How does an antibody grip a surface where greasy side chains sit right beside positive charges? The target here, a winged helix family transcriptional regulator from Burkholderiales, presents a mostly helical site in which alanine, valine, leucine and tyrosine mingle with asparagines and arginines. A binder has to cover the nonpolar parts while leaving the polar groups with a partner or with access to water.

The target sequence is: MTDGALKVDFENQRVTVDGRPVDLTPLEWRVVERLAHESGRAVARSEIAQLIGGDAGAASDNAVAVHLYNLRRKLGRHAIETIRGRGFRIRL

The starting design is an antibody Fv: VH: EVQLVQSGAEVKKPGESLKISCKGSGYSFSKYYIGWVRQMPGKGLEWMGIIDPDTSDTRYSPSFQGQVTISADKSITTAYLQWSSLKASDTAMYYCARILFTDFSMLFELWGQGTLVTVSS VL: DIVMTQTPLSSPVTLGQPASISCRSSQSLREEDNVYSLSWLQQRPGQPPRLLIYEASNRASGVPDRFSGSGAGTDFTLKISRVEAEDVGVYYCMQTYDFPITFGGGTKVEIK

This is the structural model for those sequences.
């Protein structure tokens, strides 16, 4: 579930859970990287939308939701907290 | 009007190929996943798989992995379900559904009318 | 795979009377903040499924308030407070907690 140690390796762009590598898409990595840089602080939903959308502009609410759904399955359901009124925070 | 319109009923023989379609209209097609659901005659619902029409990223139910191909062409707002070699046991109603994700869930919120596929020798 | 078990298999109901349908999952469907990845679908005779309830208790757009969902963990209930003729059909619970997505076996509601 979520008992595993989540570790982020920025230099090698890798994530492990309980020492096991987790396959992330490039956009999933960008989201995790951003959340991990702000460890302990919430990242706004609108900022996640901009990361996912890139040059095309902010991604839709559904696209953000898809990434959160998938990341919670890959990293653990409690790895990414929803902070009401603020956004999302990763638990490292 | 927001809708999913599926291709018409099919009558086929075992061993034949088939590709059925699900056309979305009235909304931004590439922003929603499409799911496929089988209903065998007189039976319940079975999830077959989902696709992101924007990237073609696809997830199959283990029961259908290797048995069907799910694809999409976002330029004509259409998703497809395809068999290379039909079996009599493929006789069923096939539904497509538009999927809205919440942060936690998938909502199969809009359904096509269904495509009846009959495979008989 | 998460197994979804519905009871009863058939629910004959007098018009205007309540109906109650149970769904039990083989493991908890609890997400963060007591959100449950459980939906209820209605399939009227000869029609495609229709989303009624999502996340256990939220009515989908256009669904009458005589439909309500409740439950937590592994036990979920769909209630129809006053059954109308148009409510005849088969009702399915559906989990989107884990892949593969799975459905209950269905409950047929019919007028007696």
């Amino acid at each position: 579930m979520t008992d595993g140690a989540l570790k982020v390796d920025f230099e090698n762009q890798r994530v492990t859970v309980d020492g096991r590598p987790v396959d992330l898409t490039p956009l999933e990595w960008r989201v995790v990287e951003r959340l991990a840089h702000e460890s302990g602080r919430a990242v706004a939903r609108s900022e996640i939308a901009q990361l996912i959308g890139g040059d095309a502009g902010a991604a839709s609410d559904n696209a953000v939701a898809v990434h959160l759904y998938n990341l919670r399955r890959k990293l653990g359901r409690h790895a990414i907290e929803t902070i009401r009124g603020r956004g999302f925070r990763i638990r490292l | 009007e927001v809708q999913l319109v599926q291709s018409g009923a099919e009558v086929k023989k075992p061993g034949e190929s088939l590709k059925i379609s699900c056309k979305g209209s009235g909304y931004s097609f590439s922003k929603y996943y499409i799911g496929w659901v089988r209903q065998m005659p007189g039976k319940g619902l079975e999830w077959m798989g989902i696709i992101d029409p924007d990237t073609s990223d696809t997830r199959y139910s283990p029961s259908f992995q290797g048995q069907v191909t799910i694809s999409a062409d976002k330029s004509i707002t259409t998703a497809y379900l395809q068999w290379s070699s039909l079996k009599a046991s493929d006789t069923a109603m096939y539904y497509c559904a538009r999927i809205l994700f919440t942060d936690f869930s998938m909502l199969f919120e809009l359904w096509g009318q269904g495509t009846l596929v009959t495979v008989s020798s | 795979d998460i197994v979804m078990t519905q009871t009863p298999l058939s629910s004959p109901v007098t018009l205007g009377q309540p109906a109650s349908i149970s769904c039990r999952s083989s493991q908890s469907l609890r997400e963060e903040d007591n959100v449950y990845s459980l939906s209820w679908l209605q399939q009227r005779p000869g029609q495609p499924p229709r989303l009624l309830i999502y996340e256990a208790s939220n009515r989908a757009s256009g669904v009458p308030d005589r439909f309500s969902g409740s439950g937590a963990g592994t036990d979920f209930t769909l209630k129809i407070s006053r059954v109308e003729a148009e409510d005849v059909g088969v009702y399915y619970c559906m989990q989107t907690y884990d892949f593969p997505i799975t459905f209950g076996g269905g409950t047929k509601v019919e007028i007696k």

Binder residues are marked HC for heavy chain or LC for light chain, and unmarked residues belong to the target. Numbering runs sequentially along each chain, not by an antibody convention. All structures and binding changes here are computed, not measured in the lab.

At the start, the CDR-H3 loop lies along the target from N62 to R73 and reaches across to R45. Nearby, the acidic LC E31, LC E32 and LC D98 pair with target arginines. Each round begins from the best design so far.

## Round 1: HC 101

What does HC F101→P do in CDR-H3?

It is predicted to destabilize the complex severely. HC F101 rests its ring against A65, V66 and Y69, while its backbone hydrogen-bonds to N62. The variant cannot be placed reliably, so its contacts are unknown. Proline has no aromatic ring or backbone NH and restricts loop shape, any of which could matter. Phenylalanine stays.

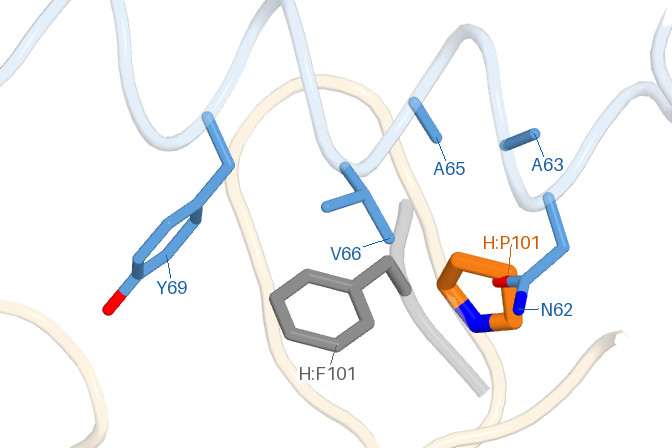
HC F101→P laid onto the earlier design's pose, with the old side chain gray, the new one orange, and target N62, A63, A65, V66 and Y69 blue. Only one of the repeated predictions is pictured each time, with dashes for its possible hydrogen bonds; the description keeps to bonds found in a majority of the models.

## Round 2: HC 33

How does HC Y33→D fare in CDR-H1?

This substitution is predicted to weaken binding and is dropped. The tyrosine leans on V66, whereas aspartate finds no lasting partner. A short, charged side chain is probably a poor cover for valine, and a new hydrogen bond from LC E32 to T82 does not make up the difference.

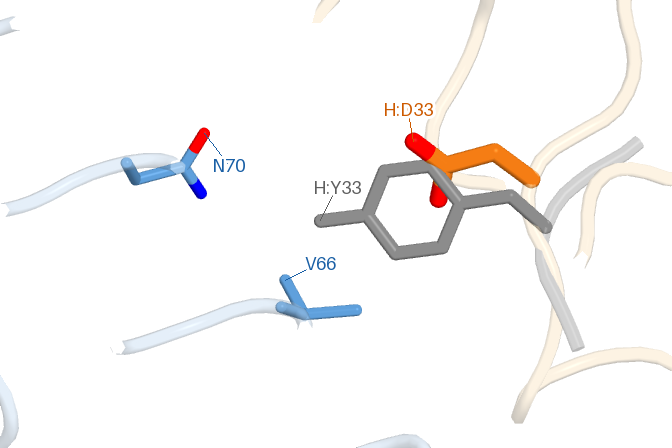
HC Y33→D beside target V66 and N70.

## Round 3: HC 101

What follows from exchanging one aromatic ring for another, with HC F101→W?

The exchange is predicted to be damaging and is not kept. Tryptophan preserves the backbone bond to N62 and lies against N62, V66 and Y69, but gives up A65. Its neighbours suffer too: HC L100 leaves N62, HC D103 leaves L68, and HC F104 loses its backbone bond to R73. The larger ring seems to unseat the loop.

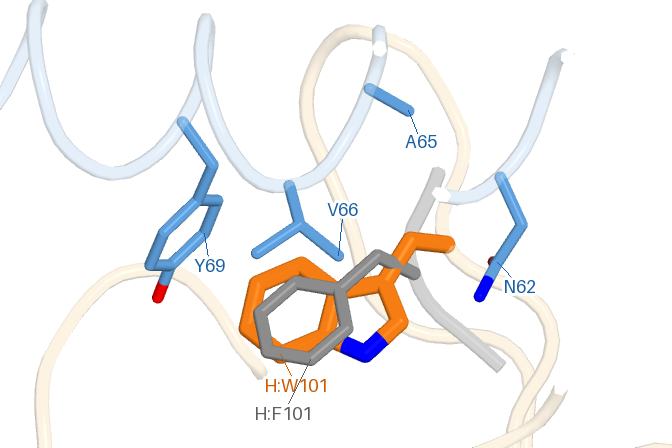
HC F101→W with target N62, A65, V66 and Y69.

## Round 4: HC 105 and LC 99

What happens when HC S105→R is paired with LC F99→W?

Together they are predicted to destabilize the complex, so neither is retained. HC S105 only grazes Y69, and the arginine makes no consistent contact. In CDR-L3, LC W99 still meets Y69 and adds a hydrogen bond to N70. HC F101 gains contact with N62, but CDR-H3 loses the same links to N62, L68 and R73 as in round 3. That disturbance may outweigh the new bond, though this round cannot apportion blame.

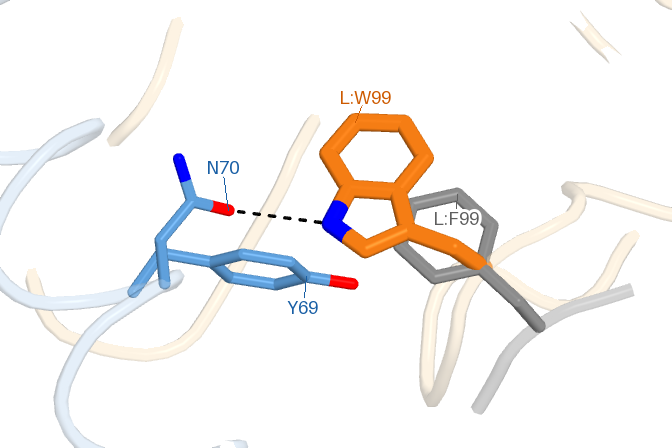
LC F99→W near target Y69 and N70.

## Round 5: HC 103 and LC 37

How does the complex respond to HC D103→E with LC S37→R?

Binding is predicted to weaken sharply, and both are discarded. HC D103 forms a salt bridge with R45 and sits against L68, while LC S37 just brushes R73. No dependable arrangement emerges for the variant. The longer acid might misalign the bridge, or the new arginine might repel R73, but neither idea is tested separately.

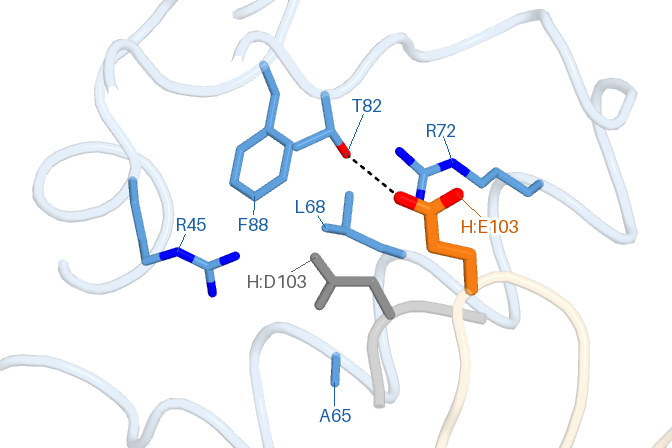
HC D103→E among target R45, A65, L68, R72, T82 and F88.

## Round 6: HC 32, 101 and 105

What is the combined effect of HC Y32→Q, HC F101→R and HC S105→I?

The trio is predicted to be highly damaging and is set aside. HC Y32 and HC S105 make only glancing contact with N62 and Y69, respectively, whereas HC F101 covers A65, V66 and Y69. Putting a charge over that nonpolar patch is a plausible cause, but the variant's position is uncertain and any of the substitutions could contribute.

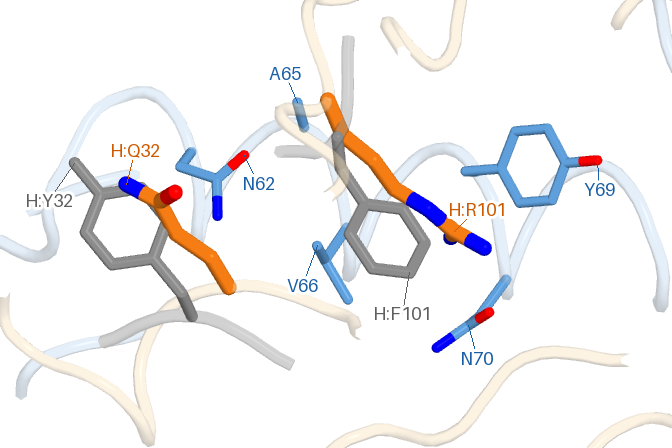
HC F101→R and HC Y32→Q with target N62, A65, V66, Y69 and N70.

## Round 7: HC 105 and LC 30

Where do HC S105→K and LC R30→N take the design?

They are predicted to destabilize the complex greatly and go no further. Beforehand, HC S105 skims Y69 and LC R30 has no regular partner on the target. Afterwards, there is no trustworthy structure to inspect. Such sparse contacts do not explain so large a loss.

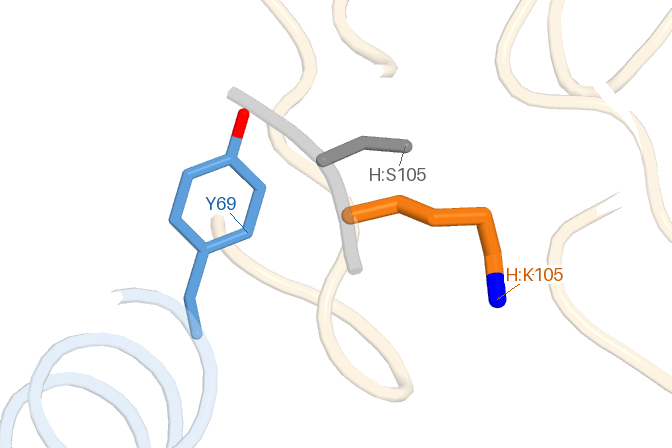
HC S105→K next to target Y69.

## Round 8: LC 97

What does LC Y97→Q mean for the interface?

It is predicted to be tolerated, with no clear gain, so tyrosine remains. LC Y97 lies against R77 and hydrogen-bonds through its backbone to R73 and R77. With glutamine, the backbone bonds go to Y69 and R77. Elsewhere, LC E32 gains a bond to T82 and LC D98 settles against R73, while HC F104 loses its bond to R73 and salt bridges break between LC E31 and R73 and between LC D98 and R77. The rearrangements appear roughly to cancel.

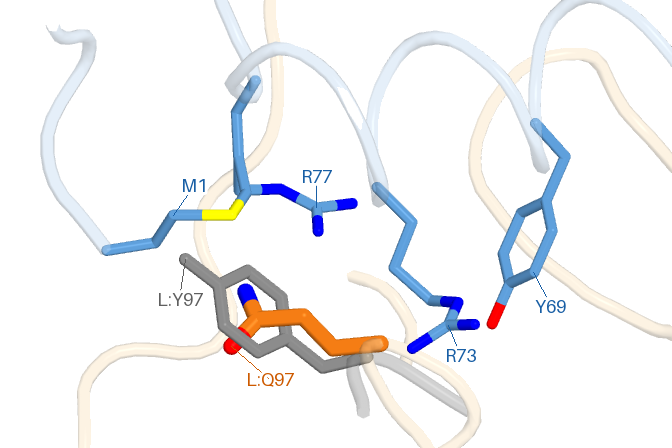
LC Y97→Q with target Y69, R73 and R77.

## Round 9: HC 105

What does HC S105→R do on its own?

It is predicted to weaken binding drastically, and serine stays. The light touch on Y69 gives way to a complex that cannot be modelled with confidence. Every replacement tried here is larger than serine, which suggests limited room or a sensitive loop shape. The same arginine costs less alongside LC F99→W in round 4, so its effect seems to depend on its surroundings.

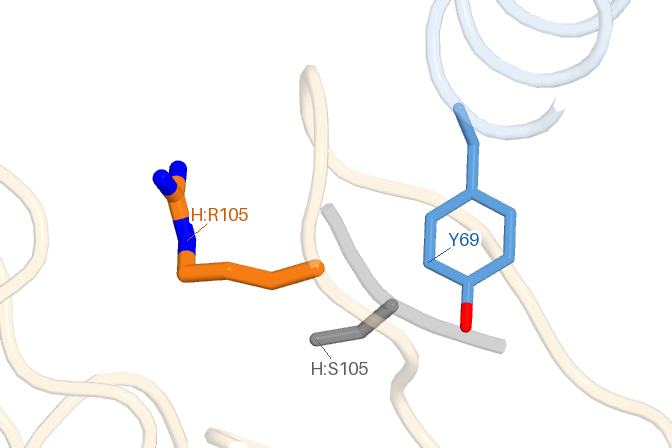
HC S105→R beside target Y69.

## Round 10: LC 32

What comes of turning an acid into an amide, with LC E32→Q in CDR-L1?

The substitution is predicted to strengthen binding and joins the best design so far. Glutamate's salt bridge with R72 is replaced by a hydrogen bond from glutamine to the backbone of T82, while HC D103 slips off L68. An exposed salt bridge often yields little because both charges must shed water. A neutral amide bonding to a well-ordered strand may be the better bargain.

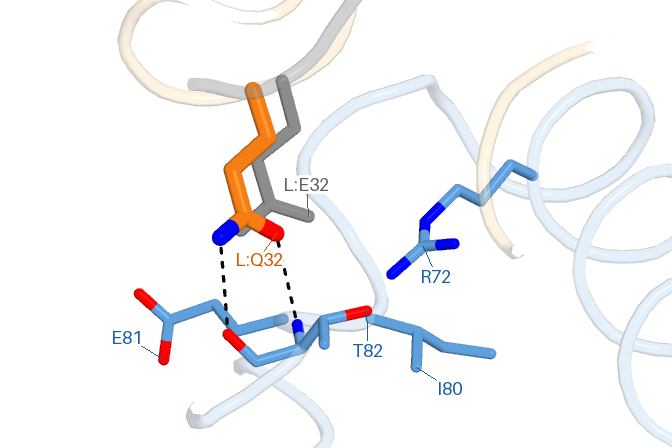
LC E32→Q with target R72, I80, E81 and T82.

## Round 11: LC 30

With LC Q32 in place, how does LC R30→L fare?

It is predicted to leave binding essentially unchanged and is not adopted in this round. Neither arginine nor leucine engages the target consistently, which probably explains why removing the charge matters so little.

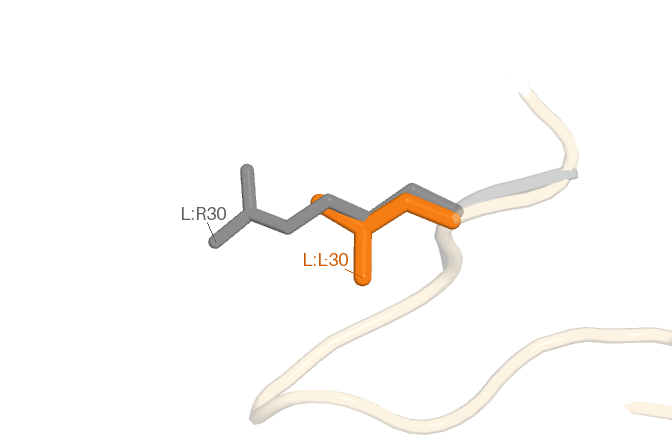
LC R30→L, with no target residue near enough to appear.

## Round 12: LC 31

What results from LC E31→M?

Methionine is predicted to be tolerated, and the best design so far stands. The glutamate's salt bridge with R73 gives way to nonpolar contact with R77. LC Q32 picks up R72 and E81, but LC Y97 loses its backbone bond to R73, and HC R59 comes close to that similarly charged residue. Arginine has a hydrocarbon stem as well as a charged tip, so lying along it may serve about as well as charge pairing.

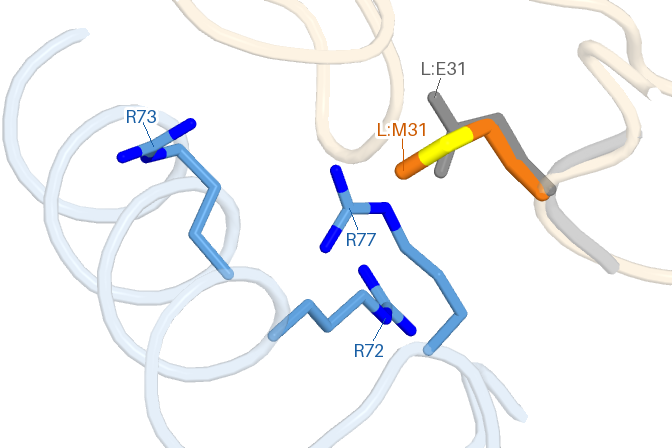
LC E31→M near target R72, R73 and R77.

## Round 13: HC 106, LC 31 and LC 97

How do HC M106→L, LC E31→G and LC Y97→F act together?

They are predicted to be very damaging, and none is carried forward. HC M106 presses against Y69, which leucine hardly reaches. LC G31 loses the R73 salt bridge and offers nothing in return. LC F97 keeps its ring contact and backbone bond with R77, but loses the side-chain hydrogen bond to R77 and the backbone bond to R73. Thinner coverage of both Y69 and the arginines may be responsible, with no single cause isolated.

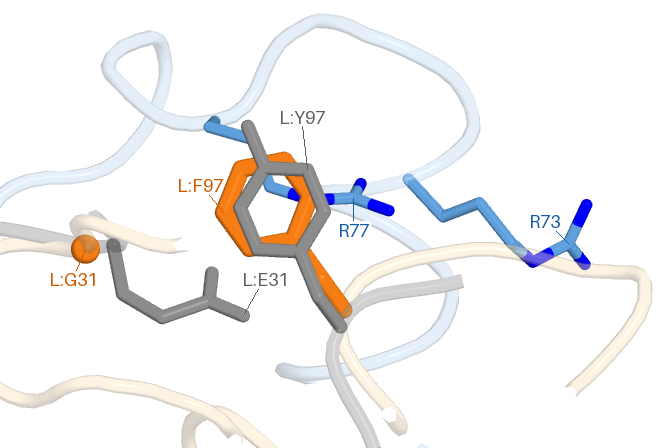
LC Y97→F and LC E31→G beside target R73 and R77.

## Round 14: HC 99 and 101

What is the effect of HC I99→V plus HC F101→L?

The pair is predicted to destabilize the complex markedly and is rejected. HC V99 loses isoleucine's faint contact with N62. HC L101 still touches V66 and Y69 but lacks the A65 contact and the backbone bond to N62, and LC F99 also comes away from Y69. Taken with round 3, this suggests that shape matters at HC 101 as well as greasiness, although the valine may share the blame.

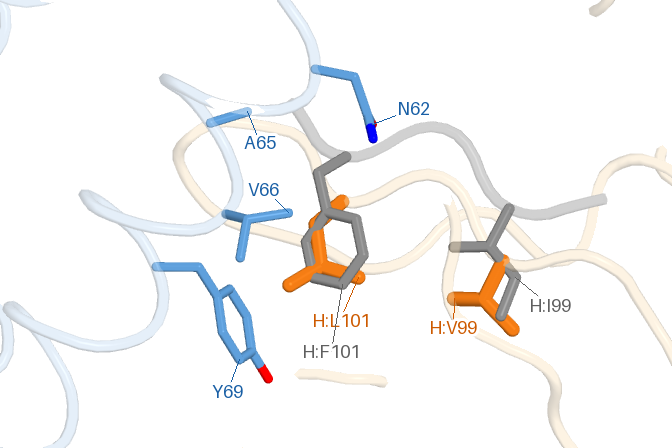
HC F101→L and HC I99→V with target N62, A65, V66 and Y69.

## Round 15: HC 52 and LC 60

What do HC D52→N in CDR-H2 and LC A60→F in CDR-L2 bring?

Their predicted effect is neutral, so the best design so far is unchanged. Neither position holds on to the target before or after. Elsewhere, LC E31 and LC Y97 lose their links to R73, and LC T96 loses its backbone bond to Y69, hinting that these interactions are dispensable.

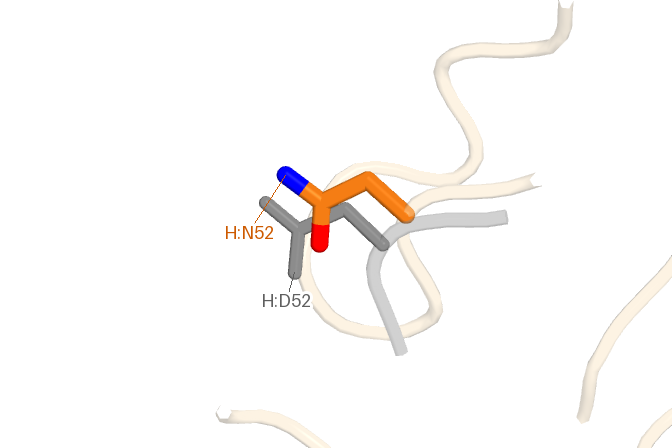
HC D52→N, with no target residue within drawing distance.

## Round 16: HC 31 and LC 99

How does the design respond to HC K31→E with LC F99→L?

This pair is predicted to stabilize the complex substantially, and both substitutions are kept. HC E31 retains the backbone bond to N62 but drops lysine's contact with S60. LC L99 only brushes Y69, where phenylalanine sat firmly. HC Y32 now settles against N62 and HC D103 returns to L68, while the light-chain links lost in round 15 disappear again.

An acid may suit this arginine-rich site better than lysine, and a smaller side chain at LC 99 may let the heavy chain seat more closely. Neither substitution is tested alone, and the contacts do not fully explain the size of the gain.

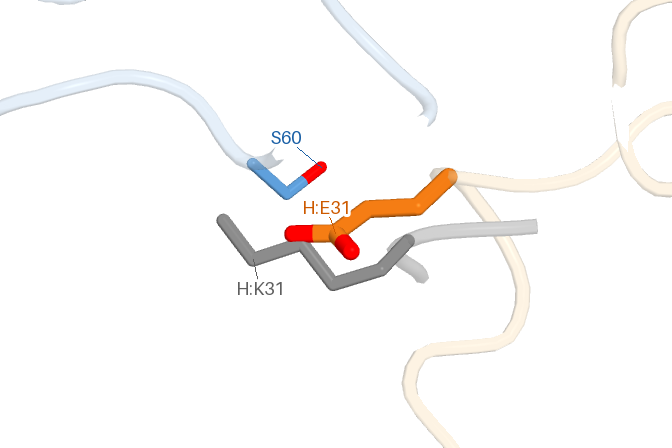
HC K31→E next to target S60.

## Round 17: HC 52, LC 30 and LC 31

What happens on combining HC D52→N, LC R30→L and LC E31→W?

The combination is predicted to be advantageous and becomes the best design so far. HC 52 and LC 30 still have no lasting target partner. LC E31, by now paired with R77, gives way to an indole ring lying against both R72 and R77. HC D103 gains a hydrogen bond to T82, while HC F104 leaves R72 and LC Q32 leaves E81.

Aromatic faces interact well with arginine, and the other two substitutions appeared in neutral variants earlier. Tryptophan is therefore a likely contributor, though it is not tested alone.

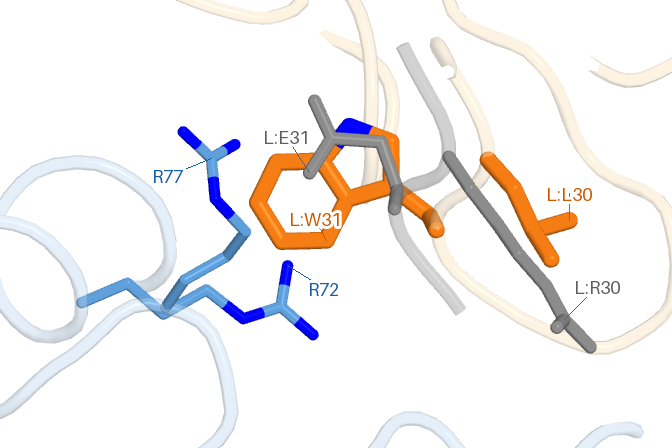
LC E31→W and LC R30→L with target R72 and R77.

## Round 18: LC 99

What difference does LC L99→Q make?

Glutamine is predicted to be tolerated without improving the complex, so leucine is retained. A marginal contact with Y69 becomes a hydrogen bond, which may only repay the cost of taking the amide out of water.

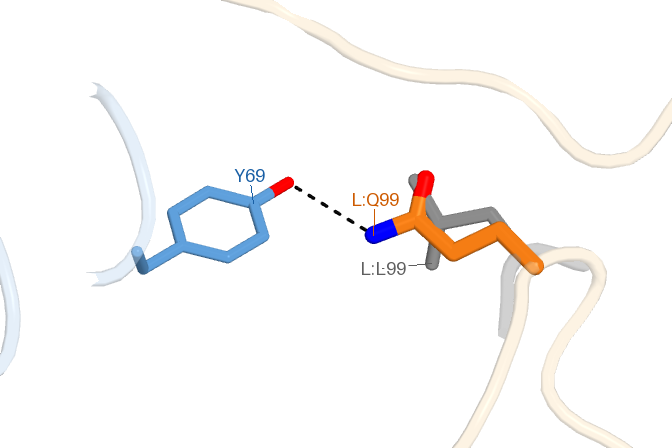
LC L99→Q beside target Y69.

## The resulting design

The best design overall comes from round 17 and is predicted to bind much more strongly than the start. It carries HC K31→E, HC D52→N, LC R30→L, LC E31→W, LC E32→Q and LC F99→L.

Its sequence is: VH: EVQLVQSGAEVKKPGESLKISCKGSGYSFSEYYIGWVRQMPGKGLEWMGIINPDTSDTRYSPSFQGQVTISADKSITTAYLQWSSLKASDTAMYYCARILFTDFSMLFELWGQGTLVTVSS VL: DIVMTQTPLSSPVTLGQPASISCRSSQSLLWQDNVYSLSWLQQRPGQPPRLLIYEASNRASGVPDRFSGSGAGTDFTLKISRVEAEDVGVYYCMQTYDLPITFGGGTKVEIK

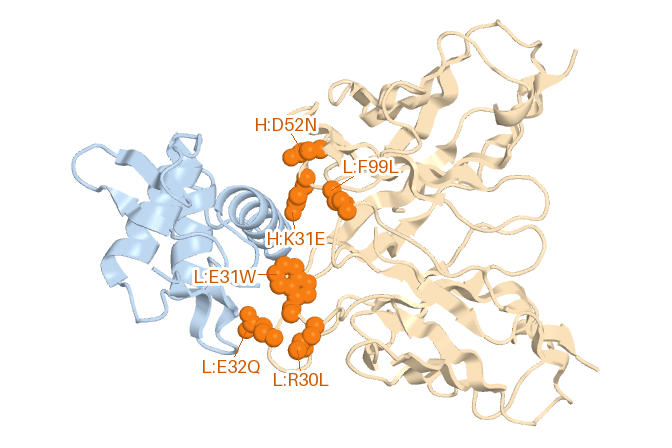
The whole final complex, with the target pale blue, the binder pale orange, and side chains that differ from the start as orange spheres.

## What this target wants

The predictions favor an intact CDR-H3 core. Phenylalanine at HC 101 covers A65, V66 and Y69 and bonds to N62 through its backbone, supported by HC L100 on N62, HC M106 on Y69 and, from CDR-H1, HC Y33 on V66. Aspartate at HC 103 links R45 and T82, and a small serine is preferred at HC 105.

Around R72 and R77, the favored design mixes aromatic and polar groups: LC W31 and LC Y97 lie against the arginines, LC D98 supplies a salt bridge to R77, and neutral LC Q32 reaches the T82 backbone. Glutamate at HC 31 and leucine at LC 99 are favored as a pair, with glutamine about as acceptable at LC 99.

The predictions argue against replacing HC F101, putting aspartate at HC 33, or placing a long basic side chain at HC 105. They also disfavor HC D103→E combined with LC S37→R, and trimming HC 106, LC 31 and LC 97 together. Finally, they give no reason to match every target arginine with an acid, since a well-placed ring or amide can serve as well or better.